# Nanobody substitutions against a ketosteroid isomerase homolog

The nanobody covered a largely aromatic and aliphatic surface of its target, a ketosteroid isomerase homolog from Actinomycetes. Helices, strands and their connecting loops all contributed to this site, with acidic side chains among the hydrophobic ones. Every structure and binding effect described here was predicted by computation, and none should be taken as an experimental result.

Target sequence: MTPQQAADRLLAAFAAHDTAGYFACFAGDATFLFHTTPGLLRSRSDYEQLWYGWESDGFRVLSCTSSDQDMRVYGDTAIFTHSVRTIVFSDGAEQTLTERETIVFRHDGDQWLAVHEHLSGDPS

Starting nanobody: QVQLVESGGGSVQAGGSLRLSCAASGNLRFIEMFGWFRQAPGKEREGVAALSVYDGVTYYADSVKGRFTVSLDNAKNTVYLQMNSLKPEDTALYYCAARLISRWPRPSPFGSYNYWGQGTQVTVSA

Numbering runs sequentially along each chain and follows no antibody scheme. At the start, the binder's CDR3 made most of the contacts, while CDR1 lay against the target's Leu41, Asp46, Gln49 and Leu50, and CDR2 touched its Pro38. Each candidate was built from, and compared with, the best design so far, called the template.

## 1. Gly111Leu

Gly111, in the binder's CDR3, only grazed the target's Asp91. With leucine there, the candidate outperformed the starting design in silico and became the template.

Leu111 packed against Asp91, and the binder's Pro105 gained a backbone hydrogen bond to the target's Gln95, although its Arg103 lost one to Thr36. Leucine probably helped by covering surface that glycine could not reach, or by restricting a flexible loop.

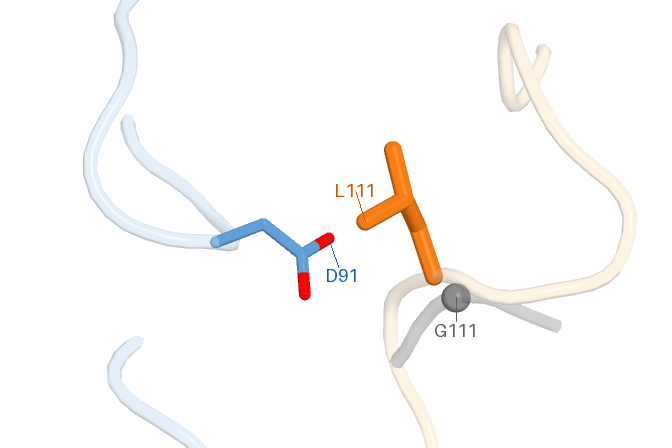
Gly111Leu beside the target's Asp91, with the old side chain in gray, the new one in orange and target residues in blue. Dashes in these pictures mark polar contacts in a single prediction; the text goes by what most predictions agree on, which may be fewer bonds.

## 2. Pro107Arg

Pro107, also in CDR3, had no consistent partner on the target. Arginine outperformed it in silico and was carried forward.

Arg107 itself only brushed the target's Asp91 and Gln95, but its neighbor Arg106 now formed a salt bridge with Asp91. Removing the proline may have let the loop present Arg106 better, and extra positive charge should suit this acidic spot.

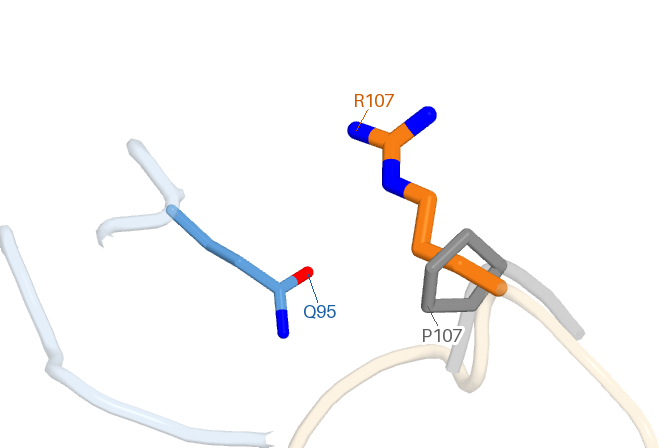
Pro107Arg with the target's Gln95.

## 3. Arg106Ser

This substitution replaced the CDR3 arginine that was paired with the target's Asp91. The candidate underperformed the template in silico by a wide margin.

Ser106 was left at the very edge of contact with Asp91. Short and uncharged, serine cannot form a salt bridge, and that loss was the likeliest cause.

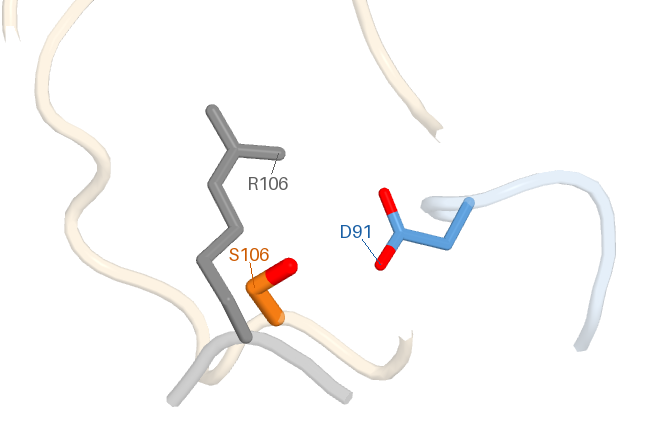
Arg106Ser with the target's Asp91.

## 4. Ile101Leu

The binder's Ile101, in CDR3, lay against the target's Thr37 and Leu50 and hydrogen-bonded to Trp54 through its own backbone. Leucine performed about equally in silico, so isoleucine stayed.

Leu101 preserved these contacts and added Pro38. The patch apparently accepted either branching pattern in an aliphatic side chain of this size.

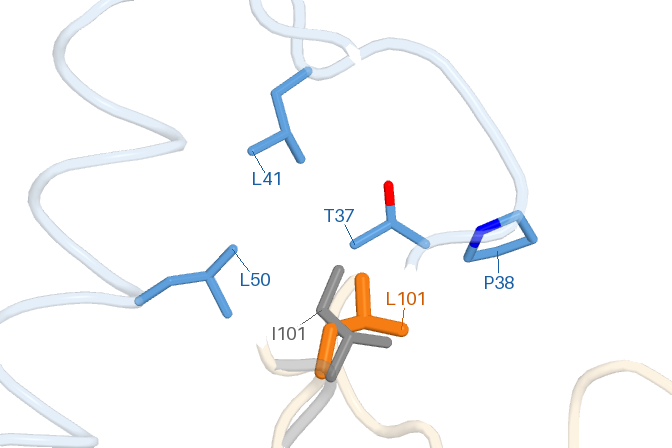
Ile101Leu among the target's Thr37, Pro38, Leu41 and Leu50.

## 5. Leu100Asn

Leu100 of CDR3 rested on a target helix, across Leu50, Gly53 and Trp54. In silico, the asparagine candidate underperformed and was set aside.

Of these partners, Asn100 kept only Leu50. A polar amide was probably a poor cover for this nonpolar helical face, where it found no compensating hydrogen bond.

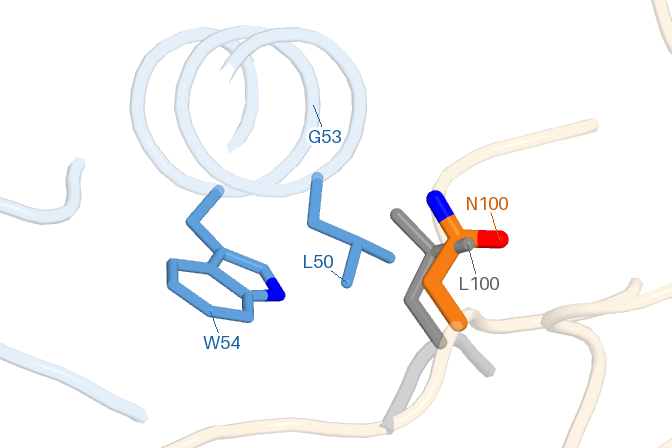
Leu100Asn against the target's Leu50, Gly53 and Trp54.

## 6. Ser102Leu

Ser102, in CDR3, held the target's Thr36 through a main-chain hydrogen bond. Putting leucine here gave a candidate that underperformed in silico.

Leu102 kept that bond and also packed against the target's Trp54, while the binder's Phe30 slipped off Gln49. The local contacts do not explain the decline, though extra bulk may have disturbed the seating of the loop.

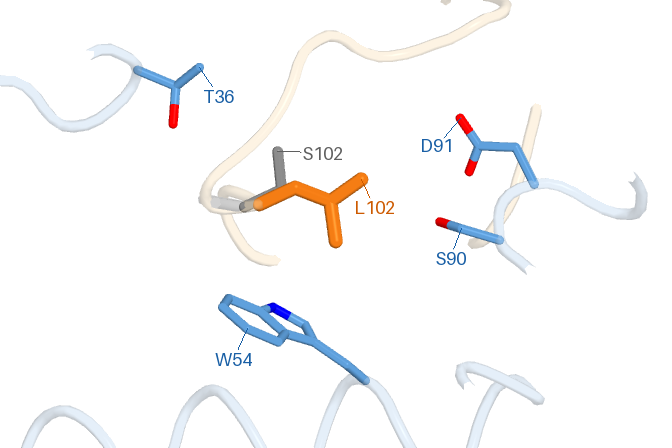
Ser102Leu with the target's Thr36, Trp54, Ser90 and Asp91.

## 7. Ser102Arg

The same serine, with its backbone bond to the target's Thr36, was next changed to arginine. This candidate underperformed the template in silico.

Arg102 retained the bond, packed on the target's Trp54, hydrogen-bonded to Ser90 and made a salt bridge with Asp91. Since both larger residues added contacts yet did worse, the position seemed to favor a small side chain.

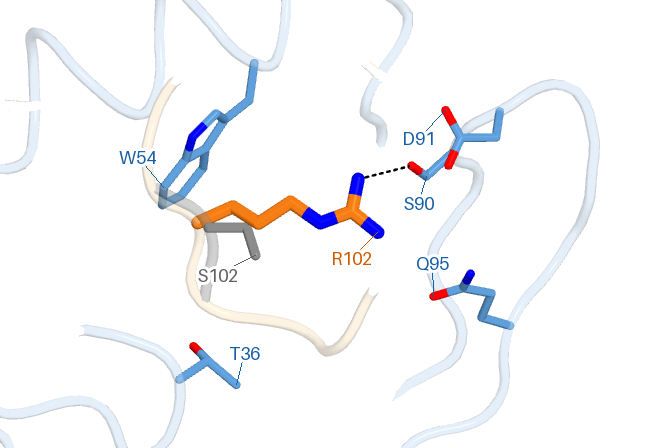
Ser102Arg with the target's Thr36, Trp54, Ser90, Asp91 and Gln95.

## 8. Ser112Asn

Late in CDR3, Ser112 sat against the target's Asp91, hydrogen-bonding to both its side chain and its backbone. Asparagine underperformed serine in silico.

Asn112 packed against and hydrogen-bonded to the target's Asp57 and Asp91, but the bond to the Asp91 backbone was gone. The compact hydroxyl may have fitted this acidic edge better than a longer amide.

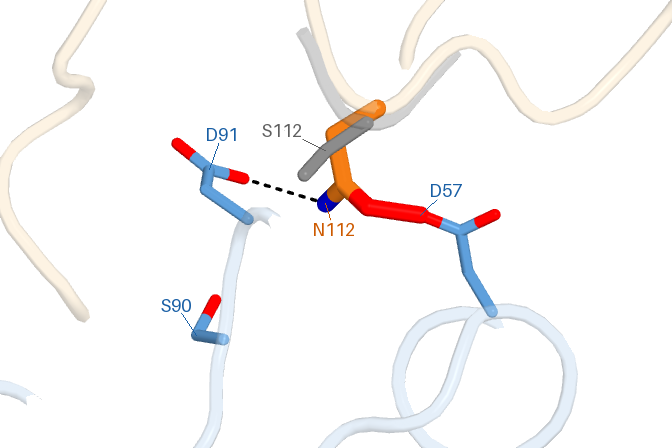
Ser112Asn with the target's Asp57, Ser90 and Asp91.

## 9. Arg106Lys

Lysine kept the positive charge of the binder's Arg106, the salt-bridge partner of the target's Asp91. The candidate underperformed in silico, though less severely than the serine version.

Lys106 made no lasting contact with the target. Charge alone was apparently insufficient, and the reach and forked hydrogen bonding of the guanidinium group probably mattered too.

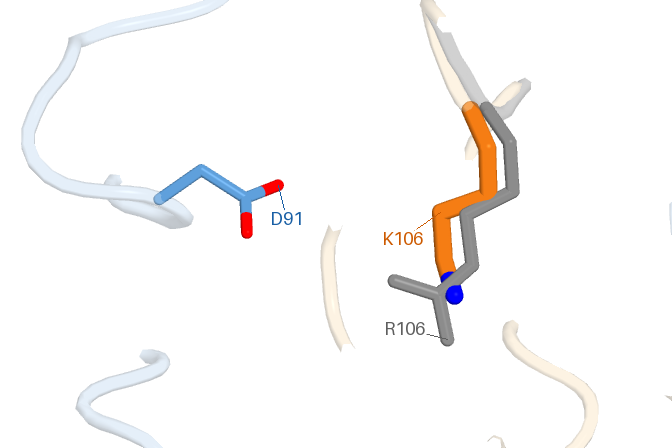
Arg106Lys with the target's Asp91.

## 10. Ser112Tyr

Here tyrosine replaced the CDR3 serine that hydrogen-bonded to the target's Asp91. In silico the result underperformed, leaving the template unchanged.

Tyr112 still packed against Asp91 but no longer hydrogen-bonded to it. The ring presumably carried its hydroxyl too far out to do the serine's job.

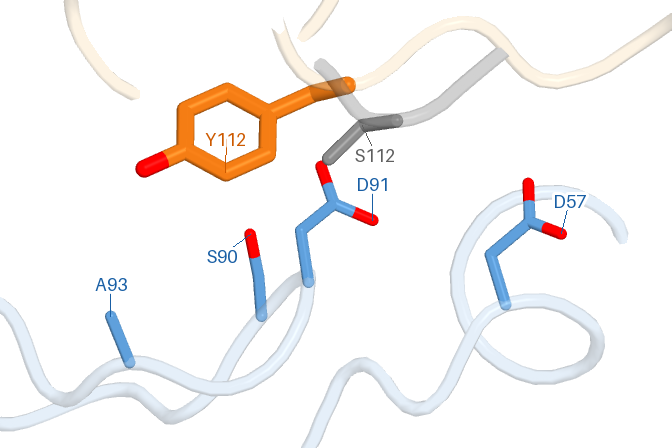
Ser112Tyr with the target's Asp57, Ser90, Asp91 and Ala93.

## 11. Tyr54Phe + Trp104Phe + Asn114Gln

The binder's Tyr54, in CDR2, touched the target's Pro38. In CDR3, Trp104 lay against the target's Trp54, Phe59, Ser90 and Leu97, while Asn114 skimmed Gly53 and Asp57. Together the substitutions outperformed the template in silico, and all three were carried forward.

Phe54 stayed on Pro38, Phe104 exchanged Ser90 for Val88 while keeping the other partners, and Gln114 packed on Gly53. The binder's Arg103 also regained its backbone bond to the target's Thr36. A purely hydrocarbon ring at 104 plausibly suited its hydrophobic surroundings, but the gain cannot be assigned to any one substitution.

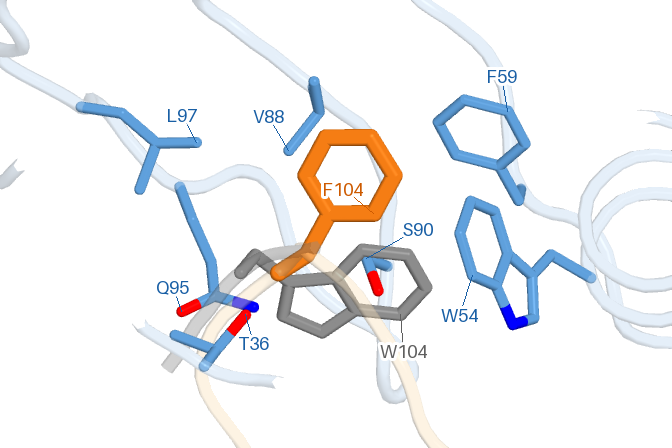
Trp104Phe with the target's Thr36, Trp54, Phe59, Val88, Ser90, Gln95 and Leu97.

## 12. Met33Leu

Met33, in the binder's CDR1, made no regular contact with the target. The leucine candidate was roughly level with the template in silico and was not adopted.

Leu33 also stayed clear of the target, so little change would be expected from this conservative exchange.

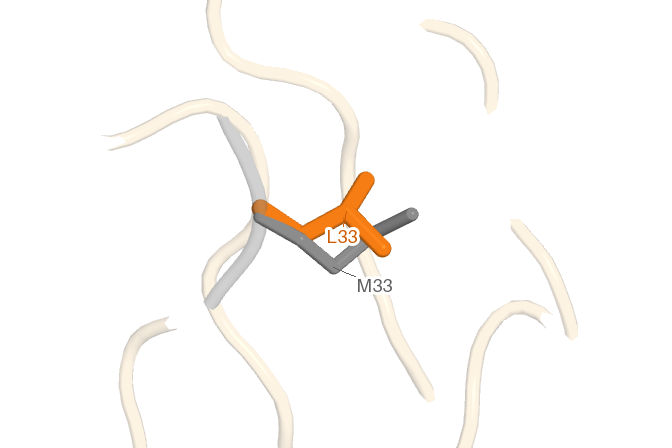
Met33Leu, with no target residue near enough to be drawn.

## 13. Arg103Leu

Arg103 reached from CDR3 in among the target's Phe14, Phe34, Tyr47 and Trp54. It hydrogen-bonded to Tyr47, formed a salt bridge with Glu117 and bonded to Thr36 through its backbone. Leucine drastically underperformed it in silico.

Leu103 touched only Phe34 and Trp54, and all those polar interactions vanished. The pocket seemed to need arginine's combination of a long stem to pass the aromatic rings and a charged tip to meet the glutamate.

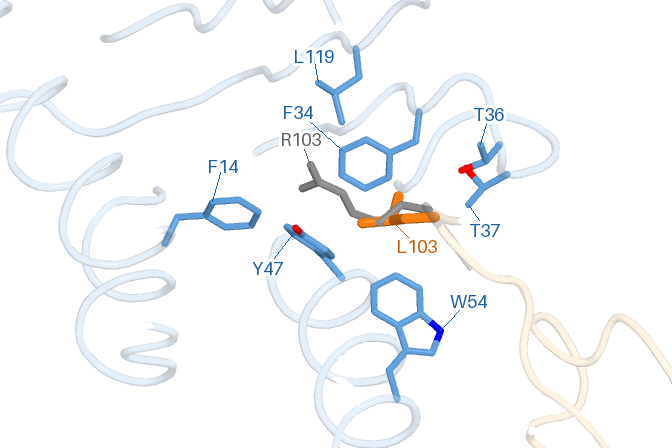
Arg103Leu with the target's Phe14, Phe34, Thr36, Thr37, Tyr47, Trp54 and Leu119.

## 14. Arg106Glu

This substitution reversed the charge of the CDR3 residue that paired with the target's Asp91. The candidate underperformed heavily in silico.

Glu106 had no stable partner, and the binder's Arg107 lost a backbone hydrogen bond to Asp91. Repulsion may have contributed, but neutral serine had also been very costly, so the missing salt bridge was the common thread.

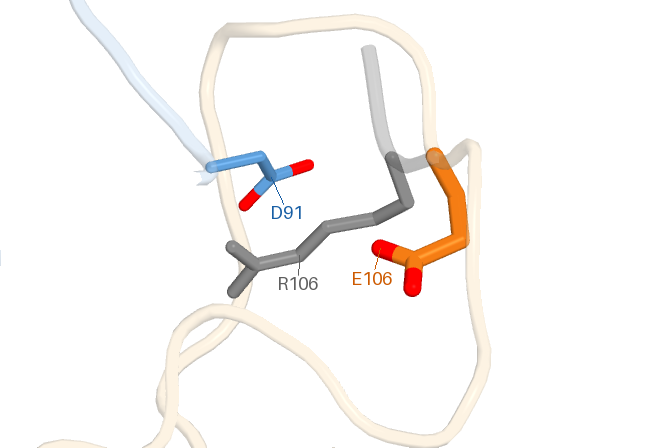
Arg106Glu with the target's Asp91.

## 15. Ile101Gln + Arg103Ile + Arg107Glu

In CDR3, Ile101 covered the target's Thr37, Pro38 and Leu50, and Arg103 occupied the aromatic pocket, paired with Glu117. Arg107 by now hydrogen-bonded to the target's Asp91 and packed against it, Ala93 and Gln95. The combination underperformed in silico by a long way.

Gln101 lost Leu50, Ile103 lost Phe14, Tyr47 and Glu117, and Glu107 came away from the target. Given the leucine result, removing Arg103 might have been enough, but the individual costs could not be separated.

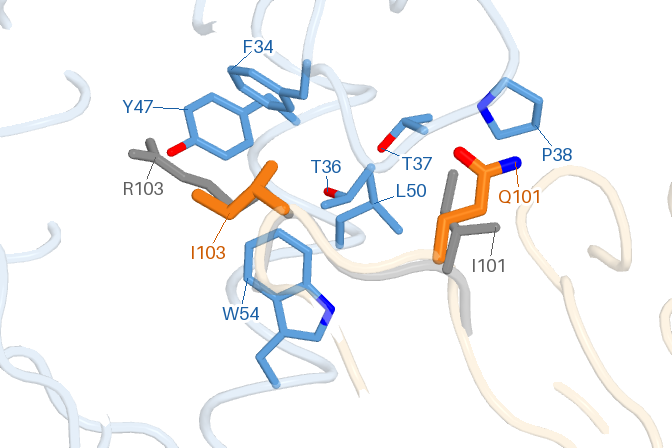
Arg103Ile and Ile101Gln with the target's Phe34, Thr36, Thr37, Pro38, Tyr47, Leu50 and Trp54.

## 16. Ser112Gln

In this template, the binder's Ser112 hydrogen-bonded to the target's Asp57 and Asp91. With glutamine in its place, the candidate underperformed in silico.

Gln112 hydrogen-bonded to the backbones of the target's Trp54 and Asp91, to Ser90 and, through its own backbone, to Asp57. This richer network does not account for the outcome. As with asparagine and tyrosine, the side chain may simply have been too large.

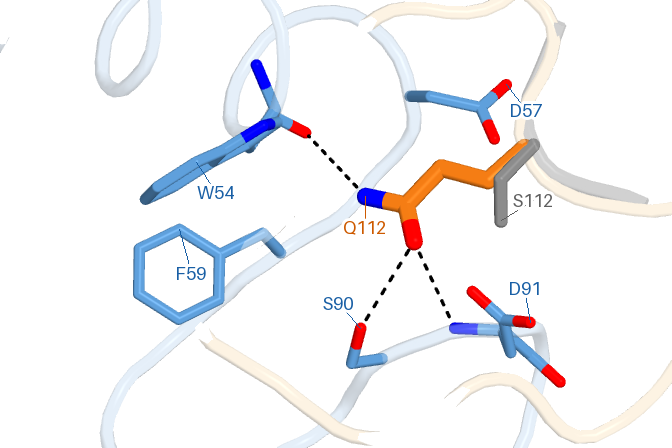
Ser112Gln with the target's Trp54, Asp57, Phe59, Ser90 and Asp91.

## 17. Phe104Met + Ser108Tyr + Ser112His

Within CDR3, Phe104 nestled against the target's Trp54, Phe59, Val88 and Leu97, Ser108 was only just in touch with Asp91, and Ser112 bonded to Asp57 and Asp91. In silico, this candidate severely underperformed the template.

The binder shifted on the target. Met104 lay against Ser90, Gln95 and Leu97, Tyr108 found no steady partner, and His112 merely packed on Asp91. The binder's Arg103 left the target's Phe14 and picked up Phe59, Leu97 and Glu99. Both the lost ring and the bulkier residue at 112 could have contributed, but neither can be singled out.

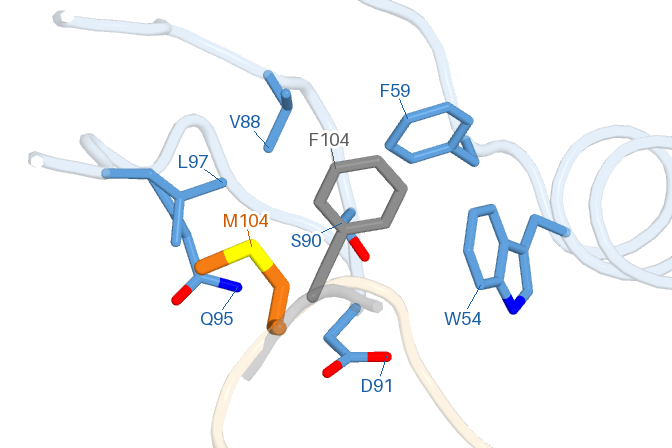
Phe104Met with the target's Trp54, Phe59, Val88, Ser90, Asp91, Gln95 and Leu97.

## 18. Phe104Ala

Alanine removed the CDR3 ring that packed against the target's Trp54, Phe59, Val88 and Leu97. The candidate underperformed in silico and was not kept.

Ala104 reached only Leu97. The binder's Arg103 again moved toward the target's Phe59 and Glu99, this time leaving Phe14 and Phe34. This suggested that the ring both covered its own hydrophobic patch and helped keep the neighboring arginine in place.

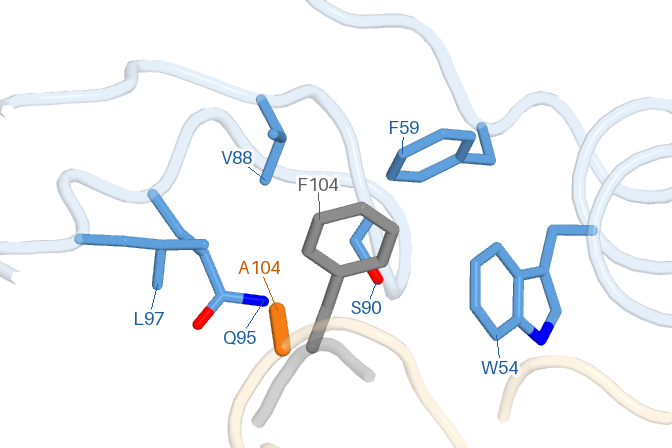
Phe104Ala with the target's Trp54, Phe59, Val88, Ser90, Gln95 and Leu97.

## The final design and what the target favors

The best design was candidate 11, carrying Tyr54Phe + Trp104Phe + Pro107Arg + Gly111Leu + Asn114Gln. It far outperformed the starting nanobody in silico, and its interface was predicted with confidence.

Final nanobody: QVQLVESGGGSVQAGGSLRLSCAASGNLRFIEMFGWFRQAPGKEREGVAALSVFDGVTYYADSVKGRFTVSLDNAKNTVYLQMNSLKPEDTALYYCAARLISRFPRRSPFLSYQYWGQGTQVTVSA

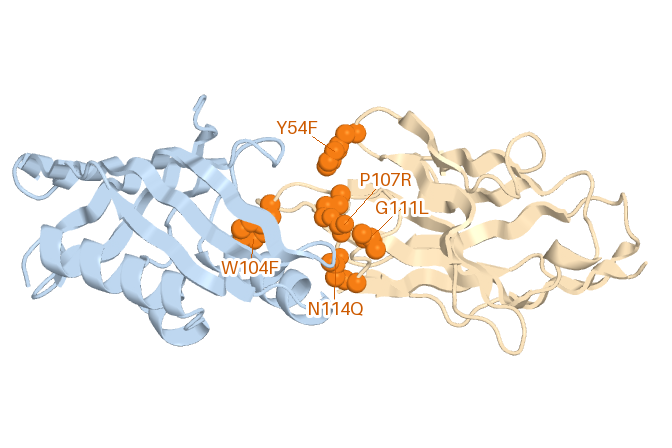
The whole final complex, with the target in pale blue, the binder in pale orange and the side chains that differ from the start as orange spheres.

The predictions favored an interface carried by CDR3, with arginine at binder position 103 reaching through the target's aromatic pocket to Glu117, and another at 106 pairing with Asp91. They also favored an aromatic ring at 104, over the target's Trp54, Phe59, Val88 and Leu97, and aliphatic side chains near its Leu50: leucine at 100, and isoleucine or leucine at 101. Around the target's Asp91, arginine was preferred to proline at binder position 107, and leucine to glycine at 111.

The changes to avoid, by the same predictions, were replacing Arg103 or Arg106 (the latter even with lysine), removing the ring at 104, putting a polar amide at 100, and enlarging Ser102 or Ser112. At those two serines, larger side chains often made more contacts and still gave poorer modelled designs.